Biochemist: How does a nanobody grip a surface that mixes charged arginines, small hydrophobic side chains and exposed backbone? That is the problem at this site on a bacterial adenylate/guanylate cyclase domain-containing protein.

The target sequence is: MRRLLSRIASSPRSSSRTSSDRRREPLSSWRDLLSRHNALIRGILARHRGEELDTAGDGFFASFDGPGRAIACAAAIREEMRALGLEIRAGLHTGECERVDGKLGGIAVSIGARVAAGAGLGEILVTGTVKDLVVGGDVEFADRGEHELRGVPGTWRLYAVVDA

The starting nanobody is: QLQLVESGGGLVQAGGSMRLSCAASGTIYNYDMGWHRQAPGKQRELVARIDFLGTNYDDSVKGRFTISRDNTKNTVYLQMNSLKVEDTAVYYCAAYPYISDGGSDDDYPYWGQGTQVTVSS

The two are predicted to dock like this:
Amino acid sequence: MRRLLSRIASSPRSSSRTSSDRRREPLSSWRDLLSRHNALIRGILARHRGEELDTAGDGFFASFDGPGRAIACAAAIREEMRALGLEIRAGLHTGECERVDGKLGGIAVSIGARVAAGAGLGEILVTGTVKDLVVGGDVEFADRGEHELRGVPGTWRLYAVVDA
Amino acid sequence: QLQLVESGGGLVQAGGSMRLSCAASGTIYNYDMGWHRQAPGKQRELVARIDFLGTNYDDSVKGRFTISRDNTKNTVYLQMNSLKVEDTAVYYCAAYPYISDGGSDDDYPYWGQGTQVTVSS
Repeated sequence: MRRLLSRIASSPRSSSRTSSDRRREPLSSWRDLLSRHNALIRGILARHRGEELDTAGDGFFASFDGPGRAIACAAAIREEMRALGLEIRAGLHTGECERVDGKLGGIAVSIGARVAAGAGLGEILVTGTVKDLVVGGDVEFADRGEHELRGVPGTWRLYAVVDA
Repeated sequence: QLQLVESGGGLVQAGGSMRLSCAASGTIYNYDMGWHRQAPGKQRELVARIDFLGTNYDDSVKGRFTISRDNTKNTVYLQMNSLKVEDTAVYYCAAYPYISDGGSDDDYPYWGQGTQVTVSS
């Protein structure tokens, strides 16, 4: 089955020092921020019909029934997280997936994960396959050129979703 | 280019512990990080790696060594416990980007210059 896959991870706006600053805060304050972060992302996923697949602390893995909906979701999360002083790193890919025991697997999942892990701070990257599915829409992309993805054969043209 | 500098090596008795550090010149968030080692007369071998999915270890060090990373300090660590004479080697930090430029760029992985670990009996 073909699915649109999104992996989204949040981090503080300054990447180099923020984890150590959080260690000096009270634990209850940190748990409150994480709870707000997670609740907000889940609300945005639900509004865009995203199916949450994994959660790992500050990261989310979700599937969508269409590329426009997935991109709109990632952009909405980016905007909402900025209001909390956080930046996201997001990657989107579409391809054939298999569902085994409620978990999605296959090379499309690996590609989406690599794109998300390689995204820059505040960046929403999509593969060319996702960009091609929304050609003619109102989403603008910046071409990031051809890349190799670690552990994935071939070269992949990547695009960043432009802030409006 | 990302530059890597290892530290923390030295002489230690068998059964002892040691922690190696690898300081990077820039962000490591976008890298698959690893430790390799090269004993005299042997080929360099992967010891441990850590990426966004988790950790992986060579069988010879499982349960004794722990790799970790601190992305805010751009530093990777190797905690080595229950050291054996056979662990004596030069230990190298390595960085592989998750996404790299297309074409024939053969500069990966980035390597440190290494730190010597000597385990005496």

Structural biologist: The structures here are computed, so every effect on binding is a prediction, not a measurement. Numbering runs sequentially along each chain, with no antibody scheme. At the start, the binder's CDR1 reaches target Arg89 and Arg150, CDR2 rests on the helix carrying target Arg114, and CDR3 follows the target's backbone from Glu146 to Arg150.

Biochemist: Taking that as the working design, does isoleucine in place of Tyr96 improve the binder's affinity?

Structural biologist: No, predicted affinity drops. This CDR3 tyrosine lies against target Arg150, and with isoleucine no reliable binding arrangement emerges. A flat aromatic ring probably suits arginine's planar guanidinium group better than a short, branched side chain does. Tyr96 stays.

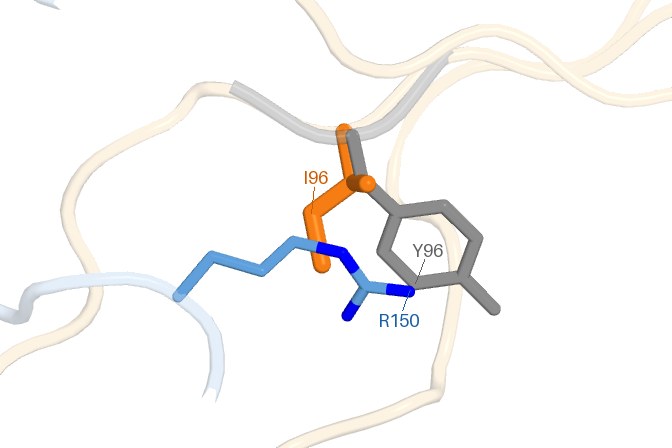
Isoleucine (orange) in place of Tyr96 (gray), laid onto the earlier pose, with target Arg150 in blue. Throughout, dashed lines are the polar contacts of just the one model drawn; the description keeps to bonds found in a majority of the models.

Biochemist: True or false: the candidate with valine in place of Phe52 would outperform the working design.

Structural biologist: True, it is predicted to bind better. In CDR2, phenylalanine touches target Ala113, Arg114 and Ala117, while valine keeps only the alanines. Meanwhile, binder Asp51 gains a salt bridge to target Arg114, and binder Leu53 settles against target Ala113. The smaller side chain seems to let its neighbours reach the helix. Val52 joins the working design.

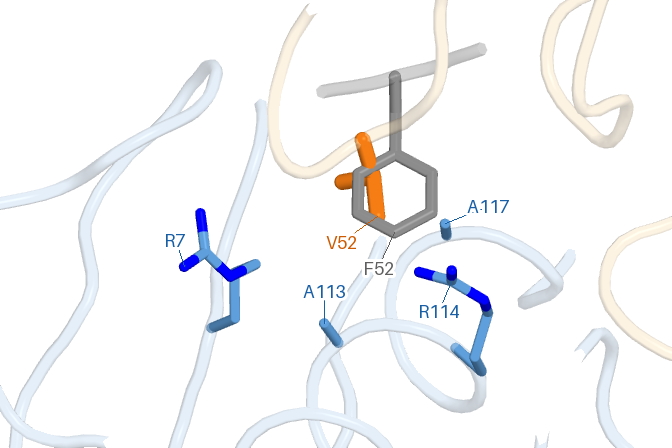
Valine in place of Phe52, with target Arg7, Ala113, Arg114 and Ala117.

Biochemist: Tell me whether the binder gains or loses affinity with proline in place of Asp105.

Structural biologist: It loses a great deal of predicted affinity. This CDR3 aspartate sits near target Glu148, so removing a like charge might look helpful, yet the candidate cannot be placed convincingly on the target. Proline restricts the backbone and lacks an amide hydrogen, which may distort the loop.

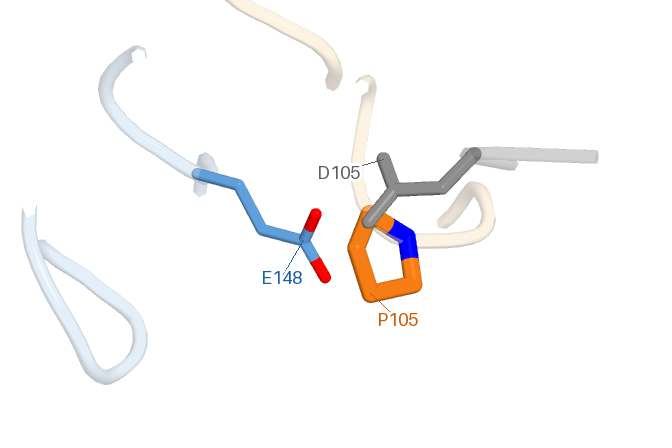
Proline in place of Asp105, overlaid on the earlier pose, with target Glu148.

Biochemist: What happens to affinity with serine in place of Tyr98?

Structural biologist: Modelled affinity holds about steady. The ring's contacts with target Arg114 and Ala117 go, but this CDR3 position keeps its backbone hydrogen bond to target Arg150. The binder shifts: its Tyr29 meets target Ala117 and bonds to the backbone of target Ala116, and its Asp32 forms a salt bridge with target Arg114. In exchange, binder Val52 leaves target Ala117, and binder Ile99 leaves target Leu158. The gains and losses may cancel, and the working design keeps tyrosine.

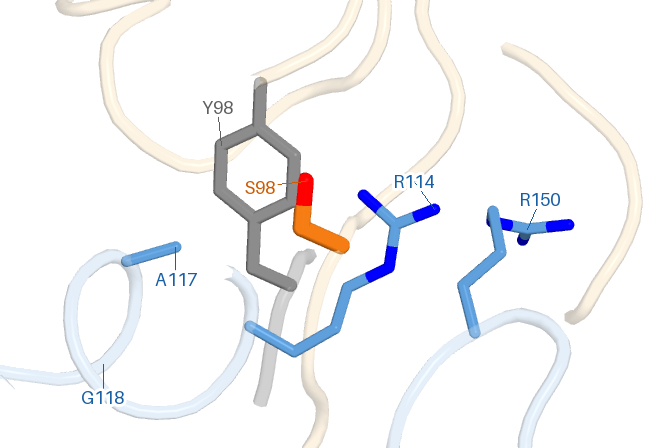
Serine in place of Tyr98, with target Arg114, Ala117, Gly118 and Arg150.

Biochemist: Does the candidate with asparagine in place of Asp51 retain less affinity than the working design?

Structural biologist: Yes, it is predicted to retain far less. Asp51 in CDR2 makes the salt bridge to target Arg114, and with asparagine the whole binding arrangement becomes uncertain. The amide is nearly the same size but neutral, which suggests that the negative charge is what matters.

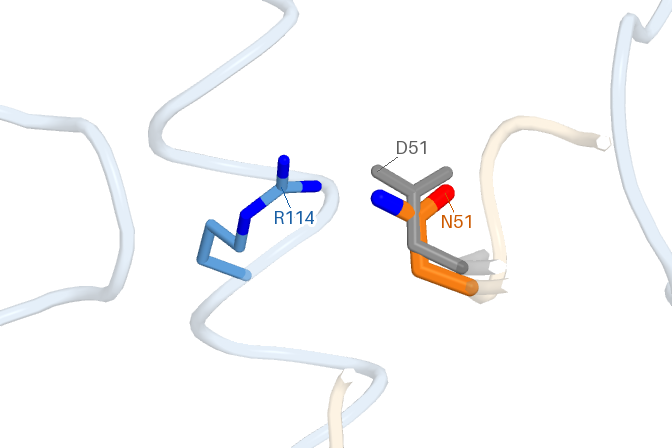
Asparagine in place of Asp51, laid onto the earlier pose, with target Arg114.

Biochemist: Does glycine in place of Leu53 improve affinity?

Structural biologist: No, computed affinity drops sharply. This CDR2 leucine rests on target Ala113, whereas the glycine candidate finds no dependable fit. Glycine offers no side chain to the helix, and its flexibility may also unsettle the neighbouring binder residues.

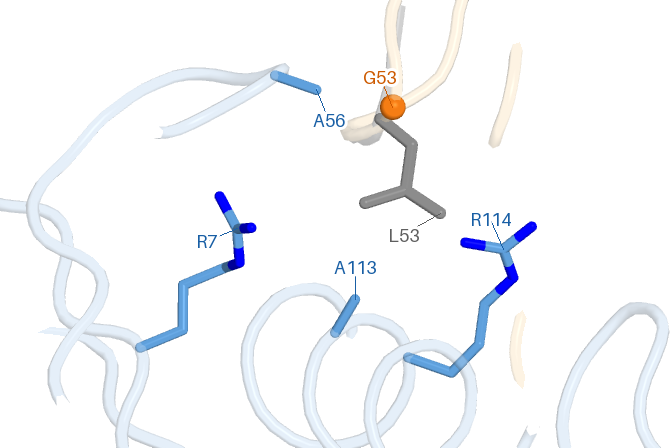
Glycine in place of Leu53, overlaid on the earlier pose, with target Arg7, Ala56, Ala113 and Arg114.

Biochemist: True or false: the candidate with tryptophan in place of Val52 would bind better than the working design.

Structural biologist: False, it is expected to underperform badly. Valine fits against target Ala113 and Ala117, but tryptophan leaves the binder's placement in doubt. Valine ranks above phenylalanine and tryptophan falls far behind valine, so I infer that room beside this helix is limited.

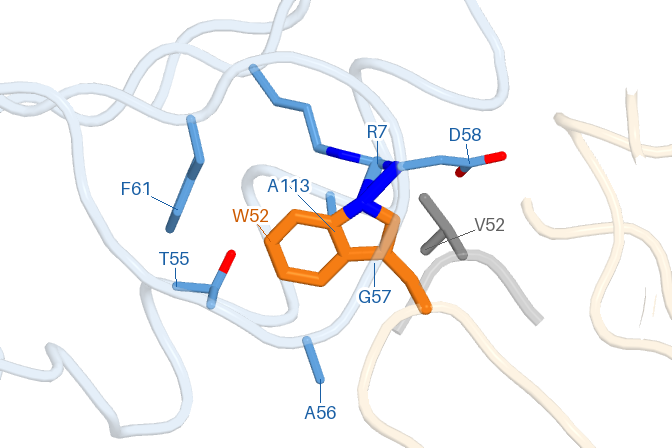
Tryptophan in place of Val52, with target residues including Arg7, Asp58, Phe61 and Ala113.

Biochemist: Does the binder gain or lose affinity with tryptophan in place of Ile99?

Structural biologist: It loses heavily in the prediction. This CDR3 isoleucine nestles among target Val115, Gly118, His147, Leu149 and Leu158, a largely hydrophobic pocket. Tryptophan yields no credible complex. It is hydrophobic too, but its broad, rigid indole is probably too large for the space.

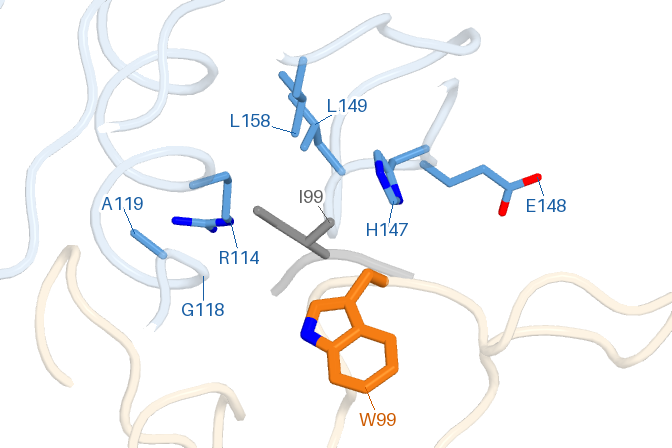
Tryptophan in place of Ile99, laid onto the earlier pose, with target residues including Gly118, His147, Leu149 and Leu158.

Biochemist: What happens when the binder carries histidine in place of Gly103?

Structural biologist: Predicted affinity falls steeply. Gly103 in CDR3 only grazes target Glu148, yet with histidine the binder has no well-defined position. So slight a contact doesn't explain the loss. The loop may need a backbone shape that glycine adopts more easily.

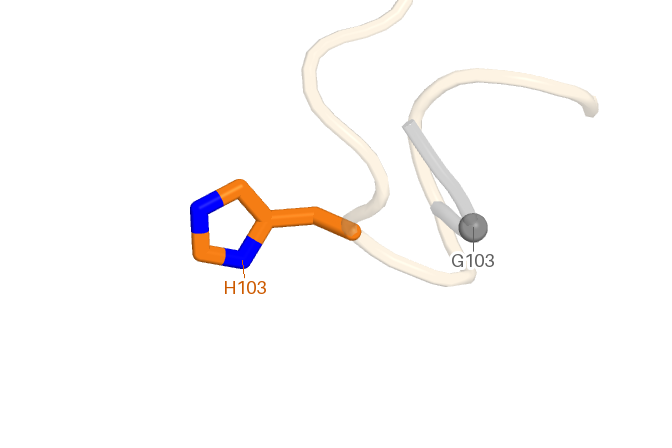
Histidine in place of Gly103, overlaid on the earlier pose, with no target residue near enough to draw.

Biochemist: With tryptophan in place of Asp51, does the binder retain less affinity?

Structural biologist: Yes, much less, as modelled. Aspartate pairs with target Arg114, and this candidate has no trustworthy bound structure. Bulk may contribute, but asparagine also fares badly here, so the missing charge is the simplest shared explanation.

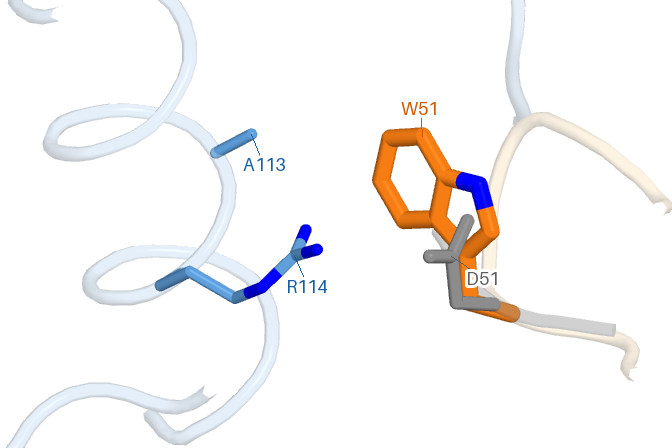
Tryptophan in place of Asp51, laid onto the earlier pose, with target Ala113 and Arg114.

Biochemist: Can you tell me whether threonine in place of Tyr96 improves affinity?

Structural biologist: It doesn't; expected affinity drops a long way. Where tyrosine leans on target Arg150, threonine gives no clear way of binding. Like isoleucine, it is short and branches close to the backbone, so it probably cannot cover the arginine as the ring does.

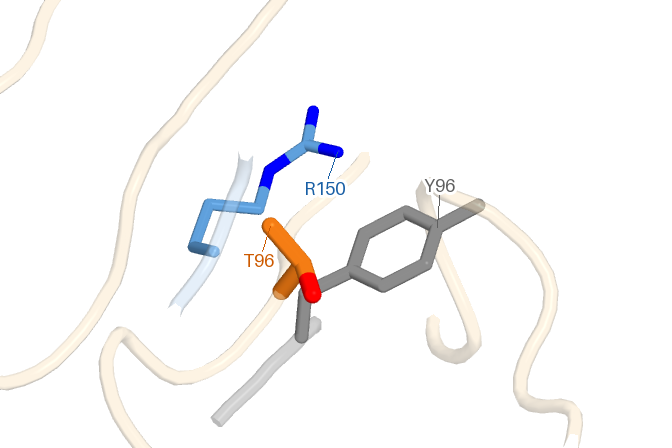
Threonine in place of Tyr96, with target Arg150.

Biochemist: True or false: the candidate with glycine in place of Ser100 would outperform the working design.

Structural biologist: False, it is predicted to bind far worse. Ser100 in CDR3 hydrogen-bonds to target Glu148, backbone to backbone, and the glycine candidate's position is unresolved. Glycine could make that same bond, so the contact alone doesn't account for this. Added flexibility may make the segment harder to hold in register.

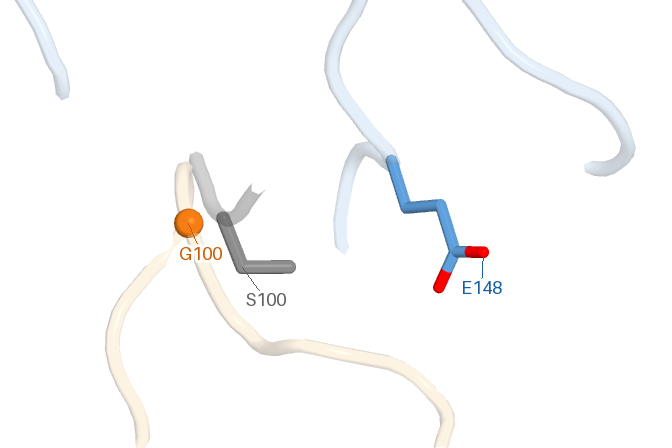
Glycine in place of Ser100, with target Glu148.

Biochemist: Tell me whether affinity is gained or lost with glutamate in place of Leu53.

Structural biologist: There is a large predicted gain. Leucine only touches target Ala113. Glutamate keeps that contact, lies against and hydrogen-bonds to target Ser110, and forms a salt bridge with target Arg114. Its methylene groups plausibly supply the packing that glycine cannot, while its carboxylate satisfies polar partners that leucine cannot. Glu53 joins Val52 in the working design.

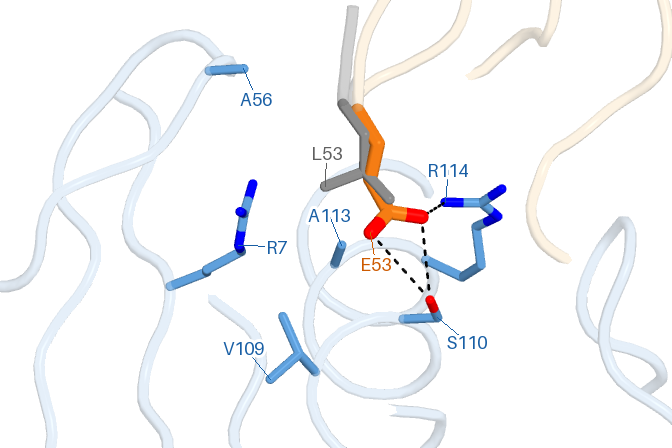
Glutamate in place of Leu53, with target residues including Ser110, Ala113 and Arg114.

Biochemist: What happens to affinity with tryptophan in place of Tyr96?

Structural biologist: Computed affinity falls. Tryptophan still lies against target Arg150, and binder Arg49 no longer sits close to that like charge, so the contacts don't explain the decline. Taken with isoleucine and threonine, it suggests that tyrosine's particular shape or hydroxyl matters as well as its aromatic character. Tyr96 stays.

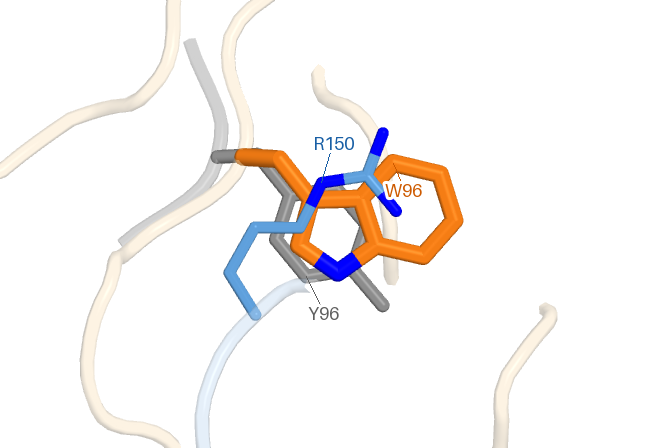
Tryptophan in place of Tyr96, with target Arg150.

Biochemist: Does the candidate with tryptophan in place of Asn30 retain less affinity than the working design?

Structural biologist: Yes, far less is predicted. In the current working design, this CDR1 asparagine just brushes target Ala117 and Gly118. With tryptophan, no convincing fit appears. A light contact need not mean spare room, and the indole may crowd the end of the target's helix.

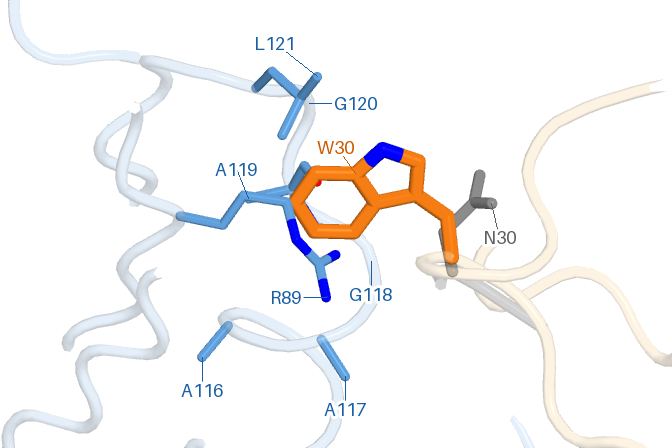
Tryptophan in place of Asn30, overlaid on the earlier pose, with target residues including Arg89, Ala117, Gly118 and Ala119.

Biochemist: Does glycine in place of Asp101 improve affinity?

Structural biologist: Yes, predicted affinity improves. This CDR3 aspartate hydrogen-bonds to target His147, whereas glycine merely skims target Glu146 and His147. Elsewhere, however, binder Asn30 regains the hydrogen bonds it makes in the starting design, to the backbone of target Ala117, Gly118 and Ala119. Glycine may let the loops seat better, and shedding a negative charge near the target's glutamates could also help. Gly101 is carried forward.

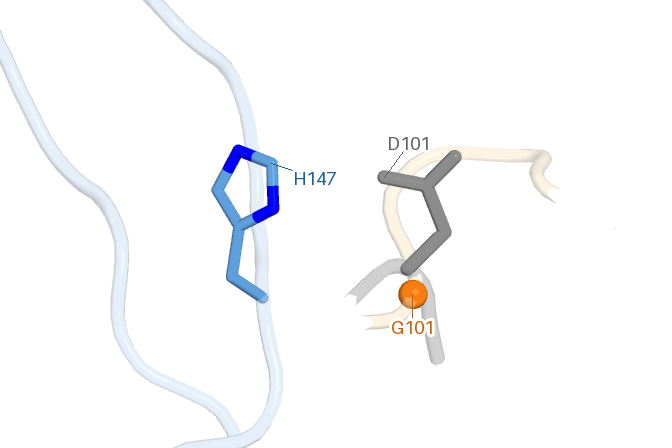
Glycine in place of Asp101, with target His147.

Biochemist: Which candidate ranks best overall?

Structural biologist: The one combining three substitutions: valine in place of Phe52, glutamate in place of Leu53 and glycine in place of Asp101. It is predicted to bind far better than the starting nanobody, and its interface is modelled with confidence.

Its sequence is: QLQLVESGGGLVQAGGSMRLSCAASGTIYNYDMGWHRQAPGKQRELVARIDVEGTNYDDSVKGRFTISRDNTKNTVYLQMNSLKVEDTAVYYCAAYPYISGGGSDDDYPYWGQGTQVTVSS

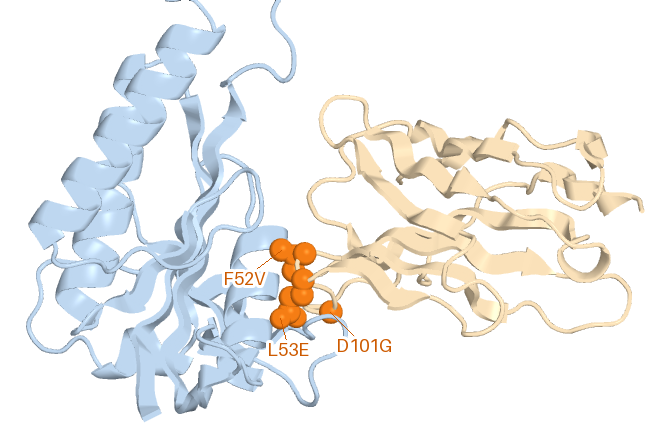
The whole final complex, with the target pale blue, the binder pale orange and the side chains that differ from the start as orange spheres.

Biochemist: What does this target want from a binder, then?

Structural biologist: In CDR2, the predictions favor a compact hydrophobic residue between acidic ones. Binder Val52 fits against target Ala113 and Ala117, while binder Asp51 and Glu53 pair with target Arg114, the glutamate also reaching target Ser110.

In CDR3, they favor tyrosine at 96 against target Arg150 and isoleucine at 99 in the hydrophobic pocket. Binder Tyr98, Ser100 and Gly102 bond to the target through their backbone, and position 98 tolerates serine. Glycine is preferred to aspartate at 101 and to histidine at 103.

In CDR1, binder Asn30 bonds to target Arg89 and the backbone at the helix's end. Binder Tyr29 rests on target Arg89 and binder Asp32 pairs with target Arg150, though no substitution tests either.

The predictions argue against tryptophan at binder positions 30, 52 and 99, against losing the charge at 51, and against isoleucine, threonine or tryptophan at 96. They also disfavor proline at 105 and glycine at 53 or 100, so backbone flexibility has to be judged one position at a time.